Scientist: The binder covers a largely helical surface of a bacterial MerR family transcriptional regulator, with arginine-rich patches beside exposed nonpolar side chains.

The target sequence is: MKVKIGELAKMTGCQVVTIRYYEKEGLLKRPERTERNYRLYGEEDMARLRFIRHCRQHGMSLDEIRTLLVYSDHPTGSCEWINALIRKHIEAVEQQIRDLEHLKAHLESLYHTCDGSREGGCGILKSLIDGGNCLYCQARQRRAGQEHP

The starting minibinder, 87 residues long, is: QSLEDFLYEDFKDDLLSFLRFARDYANGRGDDDDDEDDRAEIRAFADAFLRLIRSLPGDSEEDDLRQAFRAYRRFELDGDFFDFLLQ

Folding the sequences together gives this model.
């Protein structure tokens, strides 16, 4: 079954402009044409487009994707460069995780600053709204200042 | 965003290529073998996207490119952003 670019866009959740851009960049194969010169796309084109979008969602550049597609079409040589590519993106995700871990630790510190009781939870919320007016947080700040000028 | 900042250096050439593509269509230099309706849709997007880019704060060229990259990536991954731009 072959479809025009508008239907391909709907079926893949991709915009017409994006499909044409990928075609211009050589990531999609040149499509067949109708007698009226409309582009026609089949199941192979749809699968390729879905693969490209999946890679883009994972933060791969068009050059990286192009290299993957060439290798997939004509597997030759070592795939060590693919391992290096994946490692690079893992490192990026690891940095995001570290940033979130720092945020979590900050929130945990704020949560424990006011006291561990159930009423302390209300004090934490009030402290966040009022800019640190919790008496427990103020007392802890005074002791911290006295211990280390 | 930290991930976008990391990706920007790898995506800068993609962004510049996409901007050239958009500018060609906005200036009427798009692909001649496009269906007229498809060409019009691409041009409408190109005009809207370039208008968005021109509205960026402009503290520096590099800052503008990073903001353009965020818009480009959102557009590529989220079709509803395109509809928003056409308002």
């Amino acid at each position: 079954m072959k479809v025009k670019i508008g239907e391909l866009a709907k079926m893949t959740g991709c915009q017409v402009v994006t499909i044409r851009y990928y075609e211009k960049e050589g990531l999609l194969k040149r499509p067949e044409r109708t007698e009226r010169n409309y582009r026609l796309y089949g199941e192979e084109d749809m699968a390729r487009l879905r693969f490209i979008r999946h890679c883009r969602q994972h933060g791969m550049s068009l050059d990286e994707i192009r290299t993957l597609l060439v290798y997939s079409d004509h597997p030759t040589g070592s795939c060590e460069w693919i391992n290096a590519l994946i490692r690079k993106h893992i490192e990026a995700v690891e940095q995001q995780i570290r940033d979130l871990e720092h945020l979590k630790a900050h929130l945990e510190s704020l949560y424990h600053t006011c006291d561990g009781s159930r009423e302390g939870g209300c004090g934490i919320l009030k402290s966040l709204i009022d800019g640190g007016n919790c008496l427990y947080c103020q007392a802890r700040q005074r002791r911290a200042g006295q211990e280390h000028p | 965003q930290s991930l976008e900042d990391f990706l920007y250096e790898d995506f800068k050439d993609d962004l510049l290529s996409f901007l050239r593509f958009a500018r060609d269509y906005a200036n009427g230099r798009g692909d001649d073998d496009d269906d007229e309706d498809d060409r019009a849709e691409i041009r409408a997007f190109a005009d809207a996207f370039l208008r968005l880019i021109r509205s960026l704060p402009g503290d520096s060229e590099e800052d503008d490119l990073r903001q353009a990259f965020r818009a480009y990536r959102r557009f590529e991954l989220d079709g509803d952003f395109f509809d928003f731009l056409l308002q």

How is each mutant judged?

Colleague: Against the baseline, meaning the best design so far. Structures and outcomes alike come from computational prediction, with nothing measured in an assay.

Scientist: What does S2->G do in the binder?

Colleague: It ranks about level, so the baseline stays. This serine near the binder's N terminus only grazes target Q96, and glycine makes no lasting contact, so little seems to be lost.

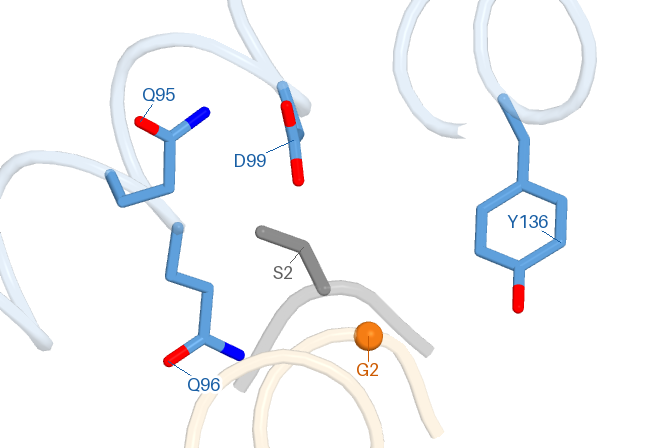
S2->G near target Q95 and Q96, with the old side chain gray, the new one orange and target residues blue. Each close-up shows one of several predicted models, with close polar atoms joined by dashes; only those that persist from model to model count as bonds in the text.

Scientist: And F18->L, in helix 1?

Colleague: That underperforms in silico. Leucine still rests against target Y21, but probably covers its ring less well than phenylalanine. Elsewhere, binder L7 leaves target G59, and binder R73 loses its hydrogen bonds to the target backbone.

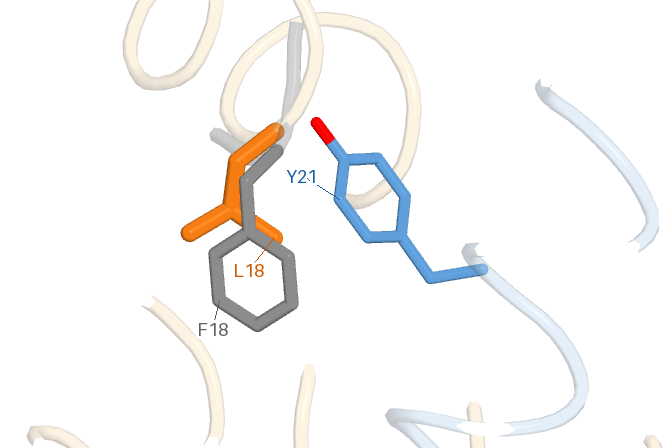
F18->L beside target Y21.

Scientist: How about F21->M + D34->E + D78->R?

Colleague: It ranks far worse, with no reliable placement on the target. In the baseline, binder F21 lies against target V17, R20, Y21 and K24, binder D34 pairs with target R20 and R39, and binder D78 has no stable partner. Disturbing either contact patch could matter, but no replacement can be singled out.

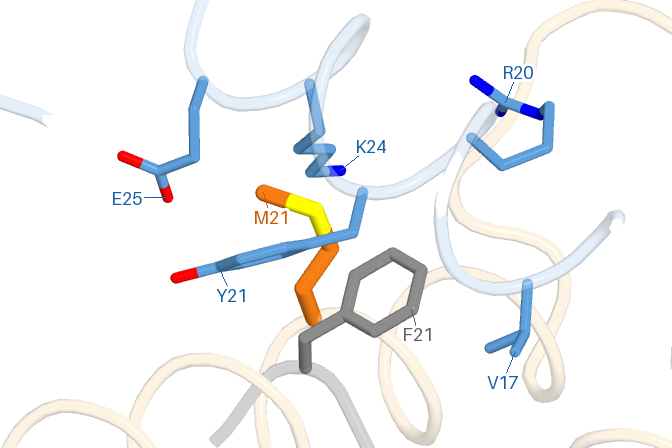
F21->M, overlaid on the baseline pose, among target V17, R20, Y21 and K24.

Scientist: What happens with L3->F, at the start of helix 1?

Colleague: The ranking hardly moves. Phenylalanine leans on target Q96 just as leucine does, so a ring alone appears to add nothing.

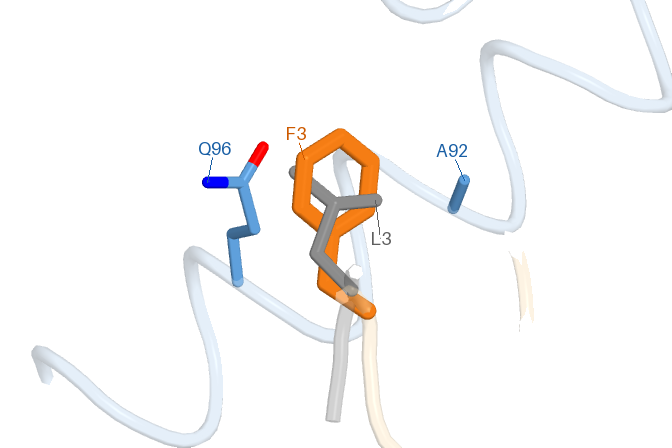
L3->F near target A92 and Q96.

Scientist: And D31->E, in the loop after helix 1?

Colleague: It scores about even. Both acids form salt bridges with target R20 and R39, whose flexible side chains presumably accommodate the extra length.

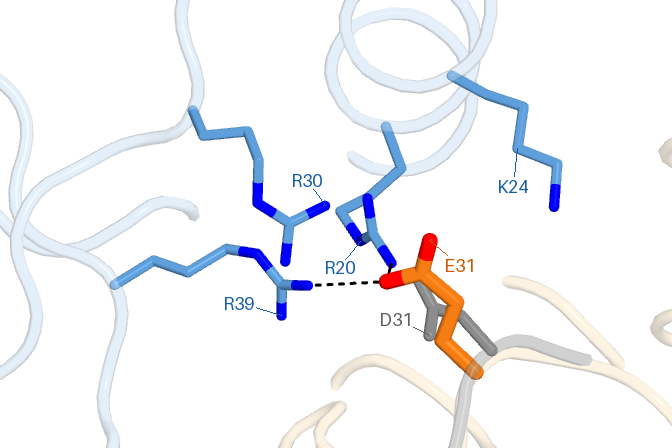
D31->E with target R20, K24, R30 and R39.

Scientist: What about L3->Y?

Colleague: It outperforms the baseline in silico and takes its place. Where leucine meets only target Q96, tyrosine lies along A92, V93 and Q96 and hydrogen bonds to target H89 and the H58 backbone. Since phenylalanine makes no difference, the hydroxyl is the likely cause.

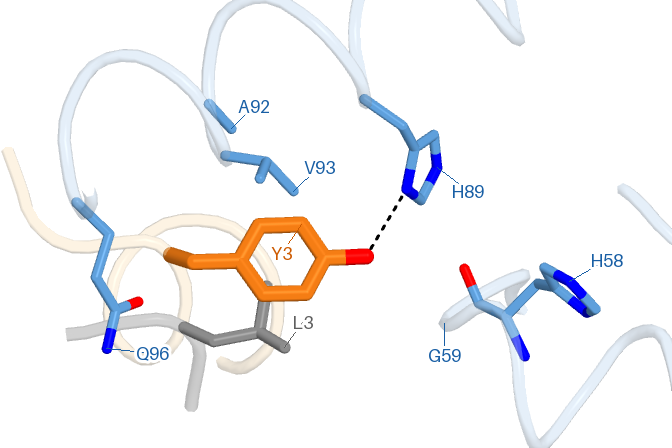
L3->Y among target H58, H89, A92, V93 and Q96.

Scientist: With that carried forward, how does F82->Y in helix 4 fare?

Colleague: It roughly ties and is left out. Either ring sits against target Q15, and here the hydroxyl finds no partner on the target.

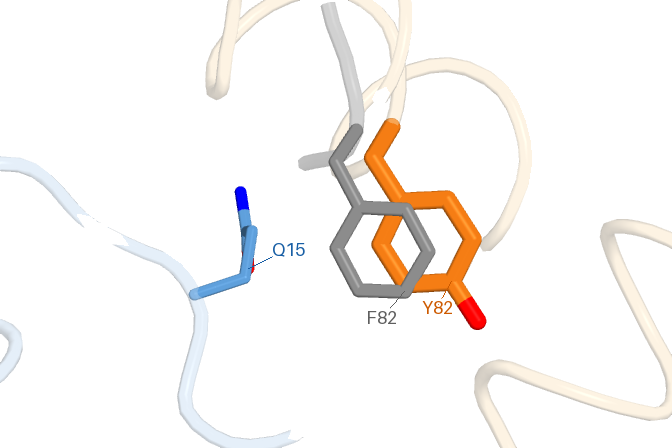
F82->Y beside target Q15.

Scientist: And D31->E on this baseline?

Colleague: Again it ranks about the same. Both versions pair with target R20, suggesting that this position tolerates either length of acid.

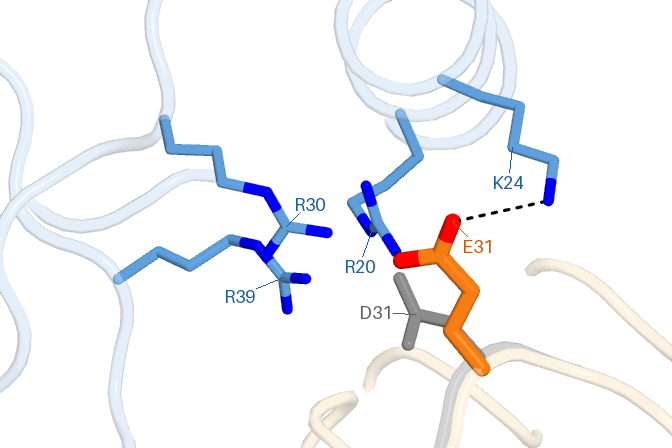
D31->E near target R20 and R39.

Scientist: What does D10->N do in helix 1?

Colleague: It scores far above the baseline and is kept. Aspartate forms a salt bridge with target K88 but sits close to the negative charge of target E64. Neutral asparagine hydrogen bonds to both, and to the target's G59 backbone. Trading repulsion for hydrogen bonds plausibly explains the gain, even though binder Y3 loses its bonds to target H58 and H89.

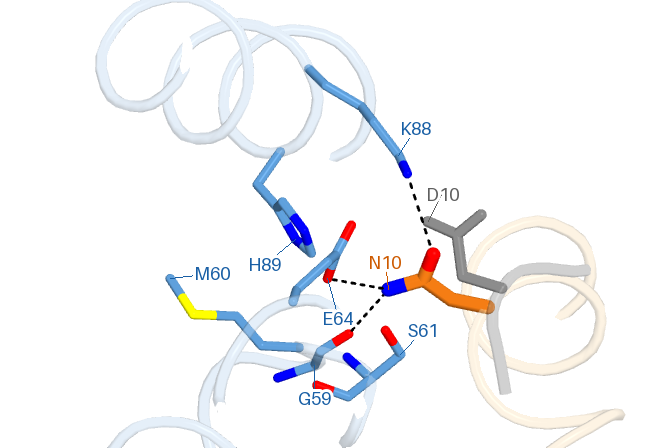
D10->N among target G59, E64 and K88.

Scientist: How does D13->A + Y72->Q + F82->Y compare?

Colleague: It ranks worse. In binder helix 3, Y72 hydrogen bonds to target R56, and glutamine does not. Binder position 13 has no lasting contact either way, while position 82 loses a faint touch on target Q15. This mutant alone cannot apportion the cost.

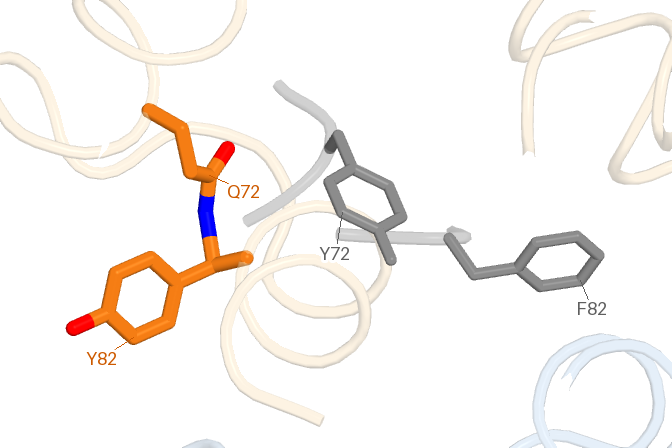
Y72->Q + F82->Y, with the old binder overlaid on the new pose and no target residue near enough to draw.

Scientist: And Y72->Q alone?

Colleague: That is also expected to hurt. The bond to target R56 disappears, and binder F75 comes away from target Q15 and V17. Glutamine probably lacks the reach and bulk of tyrosine, and this replacement could account for the previous result.

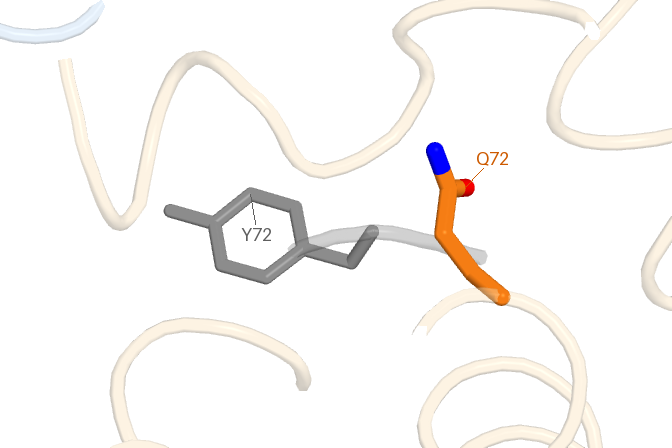
Y72->Q, with the old binder overlaid on the new pose and no target residue within drawing range.

Scientist: What of E4->D + A22->L + F82->Y?

Colleague: It ranks better, and all three enter the baseline. In helix 1, position 4 has no stable target contact, while L22 newly brushes target V17. Binder Y82 settles more fully against target Q15. Elsewhere, binder R73 regains a bond to the target's R56 backbone, but binder E76 loses one to target Y22. These mixed shifts don't clearly explain the gain, and no single replacement earns the credit.

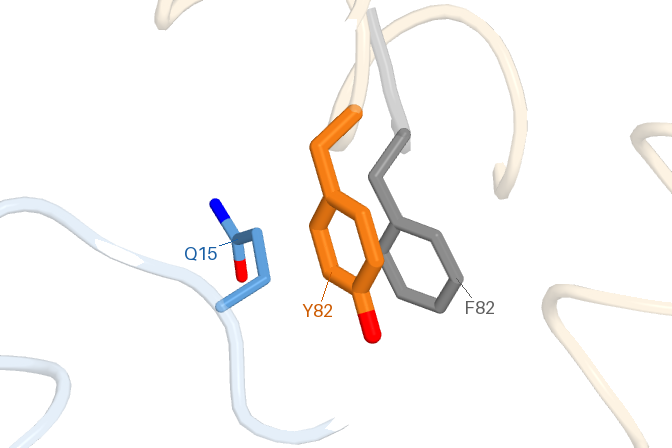
F82->Y next to target Q15.

Scientist: How does D35->H do, in the acidic loop?

Colleague: It scores on a par with the baseline. Histidine keeps aspartate's contact with target Y38 and adds a hydrogen bond to it, while binder D31 loses its salt bridge to target R39. The changes may cancel.

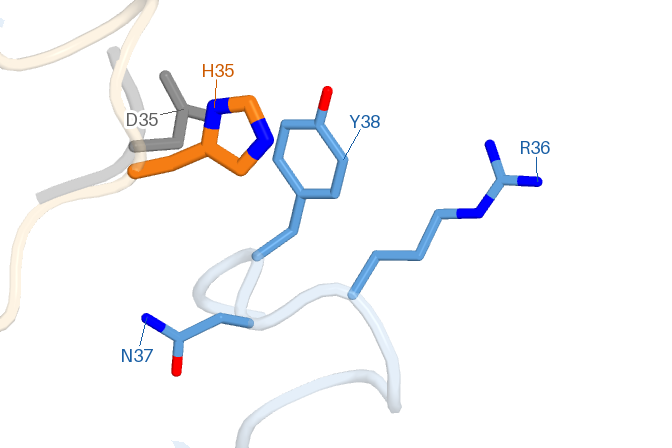
D35->H beside target R36, N37 and Y38.

Scientist: And F11->Y + F45->W + R73->E?

Colleague: It underperforms in silico by a wide margin. At binder position 11, tyrosine gains a hydrogen bond to the target's R56 backbone but gives up contact with target M60. In helix 2, tryptophan meets target V17 as phenylalanine does. In helix 3, glutamate loses arginine's bond to that R56 backbone, perhaps because it cannot donate to a carbonyl. Their separate effects remain unknown.

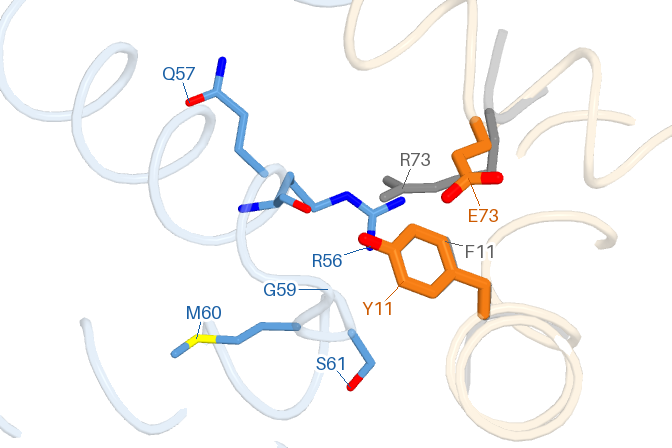
F11->Y + R73->E around target R56, Q57, G59 and M60.

Scientist: What about D35->K?

Colleague: It is expected to be neutral, so aspartate stays. Lysine retains the contact with target Y38, adds N37 and hydrogen bonds to the target's R36 backbone. With acid, histidine and base ranking alike, charge seems unimportant here.

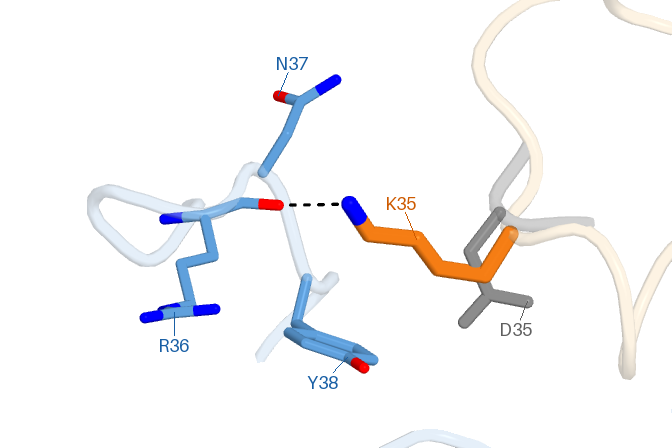
D35->K with target R36, N37 and Y38.

Scientist: And E76->K, in helix 3?

Colleague: It scores far below the baseline. Glutamate forms a salt bridge with target R56, whereas lysine holds no stable contact. Binder Y72 and R73 also lose their bonds to R56, suggesting that charge repulsion unsettles this whole patch.

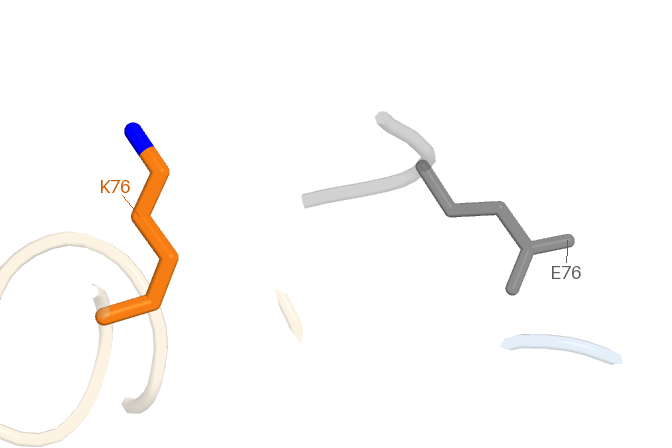
E76->K, with the old binder overlaid on the new pose and no target residue close enough to show.

Scientist: Which design comes out best overall?

Colleague: The one carrying L3->Y + E4->D + D10->N + A22->L + F82->Y. It ranks far better than the start, with a confidently predicted interface.

Its sequence is: QSYDDFLYENFKDDLLSFLRFLRDYANGRGDDDDDEDDRAEIRAFADAFLRLIRSLPGDSEEDDLRQAFRAYRRFELDGDFYDFLLQ

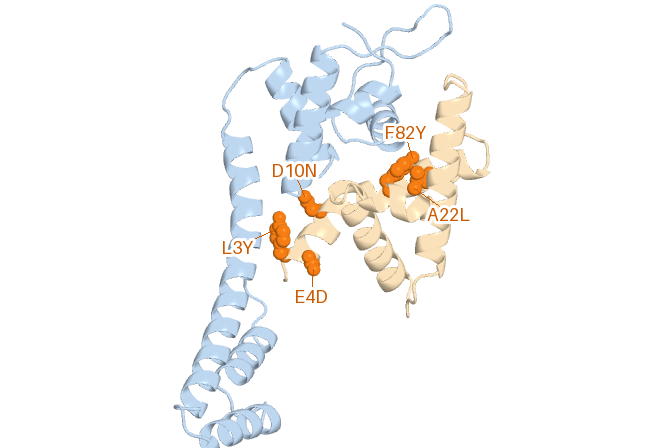
The whole final complex, with the target pale blue, the binder pale orange and side chains that differ from the start as orange spheres.

Scientist: So what does this target want from a binder?

Colleague: The predictions favor a neutral amide at binder position 10, near target G59 and E64, and tyrosine at position 3, along target A92, V93 and Q96. Around target R56, they favor an acid at binder position 76 and tyrosine at 72, accompanied by binder D14 and R73. Against target Y21, they prefer phenylalanine at binder position 18.

The modelled interface also uses binder F11, F21 and F45 for nonpolar contact, and binder D31, D33 and D34 as acids facing target R20, R33 and R39, though their individual importance is not established. Binder positions 2 and 35 look tolerant, and 31 accepts either acid.

The predictions argue against placing like charges beside target E64 or R56, and against trading the binder's rings at 18 and 72 for smaller side chains. An extra hydrogen bond alone, as at binder position 35, need not improve the ranking.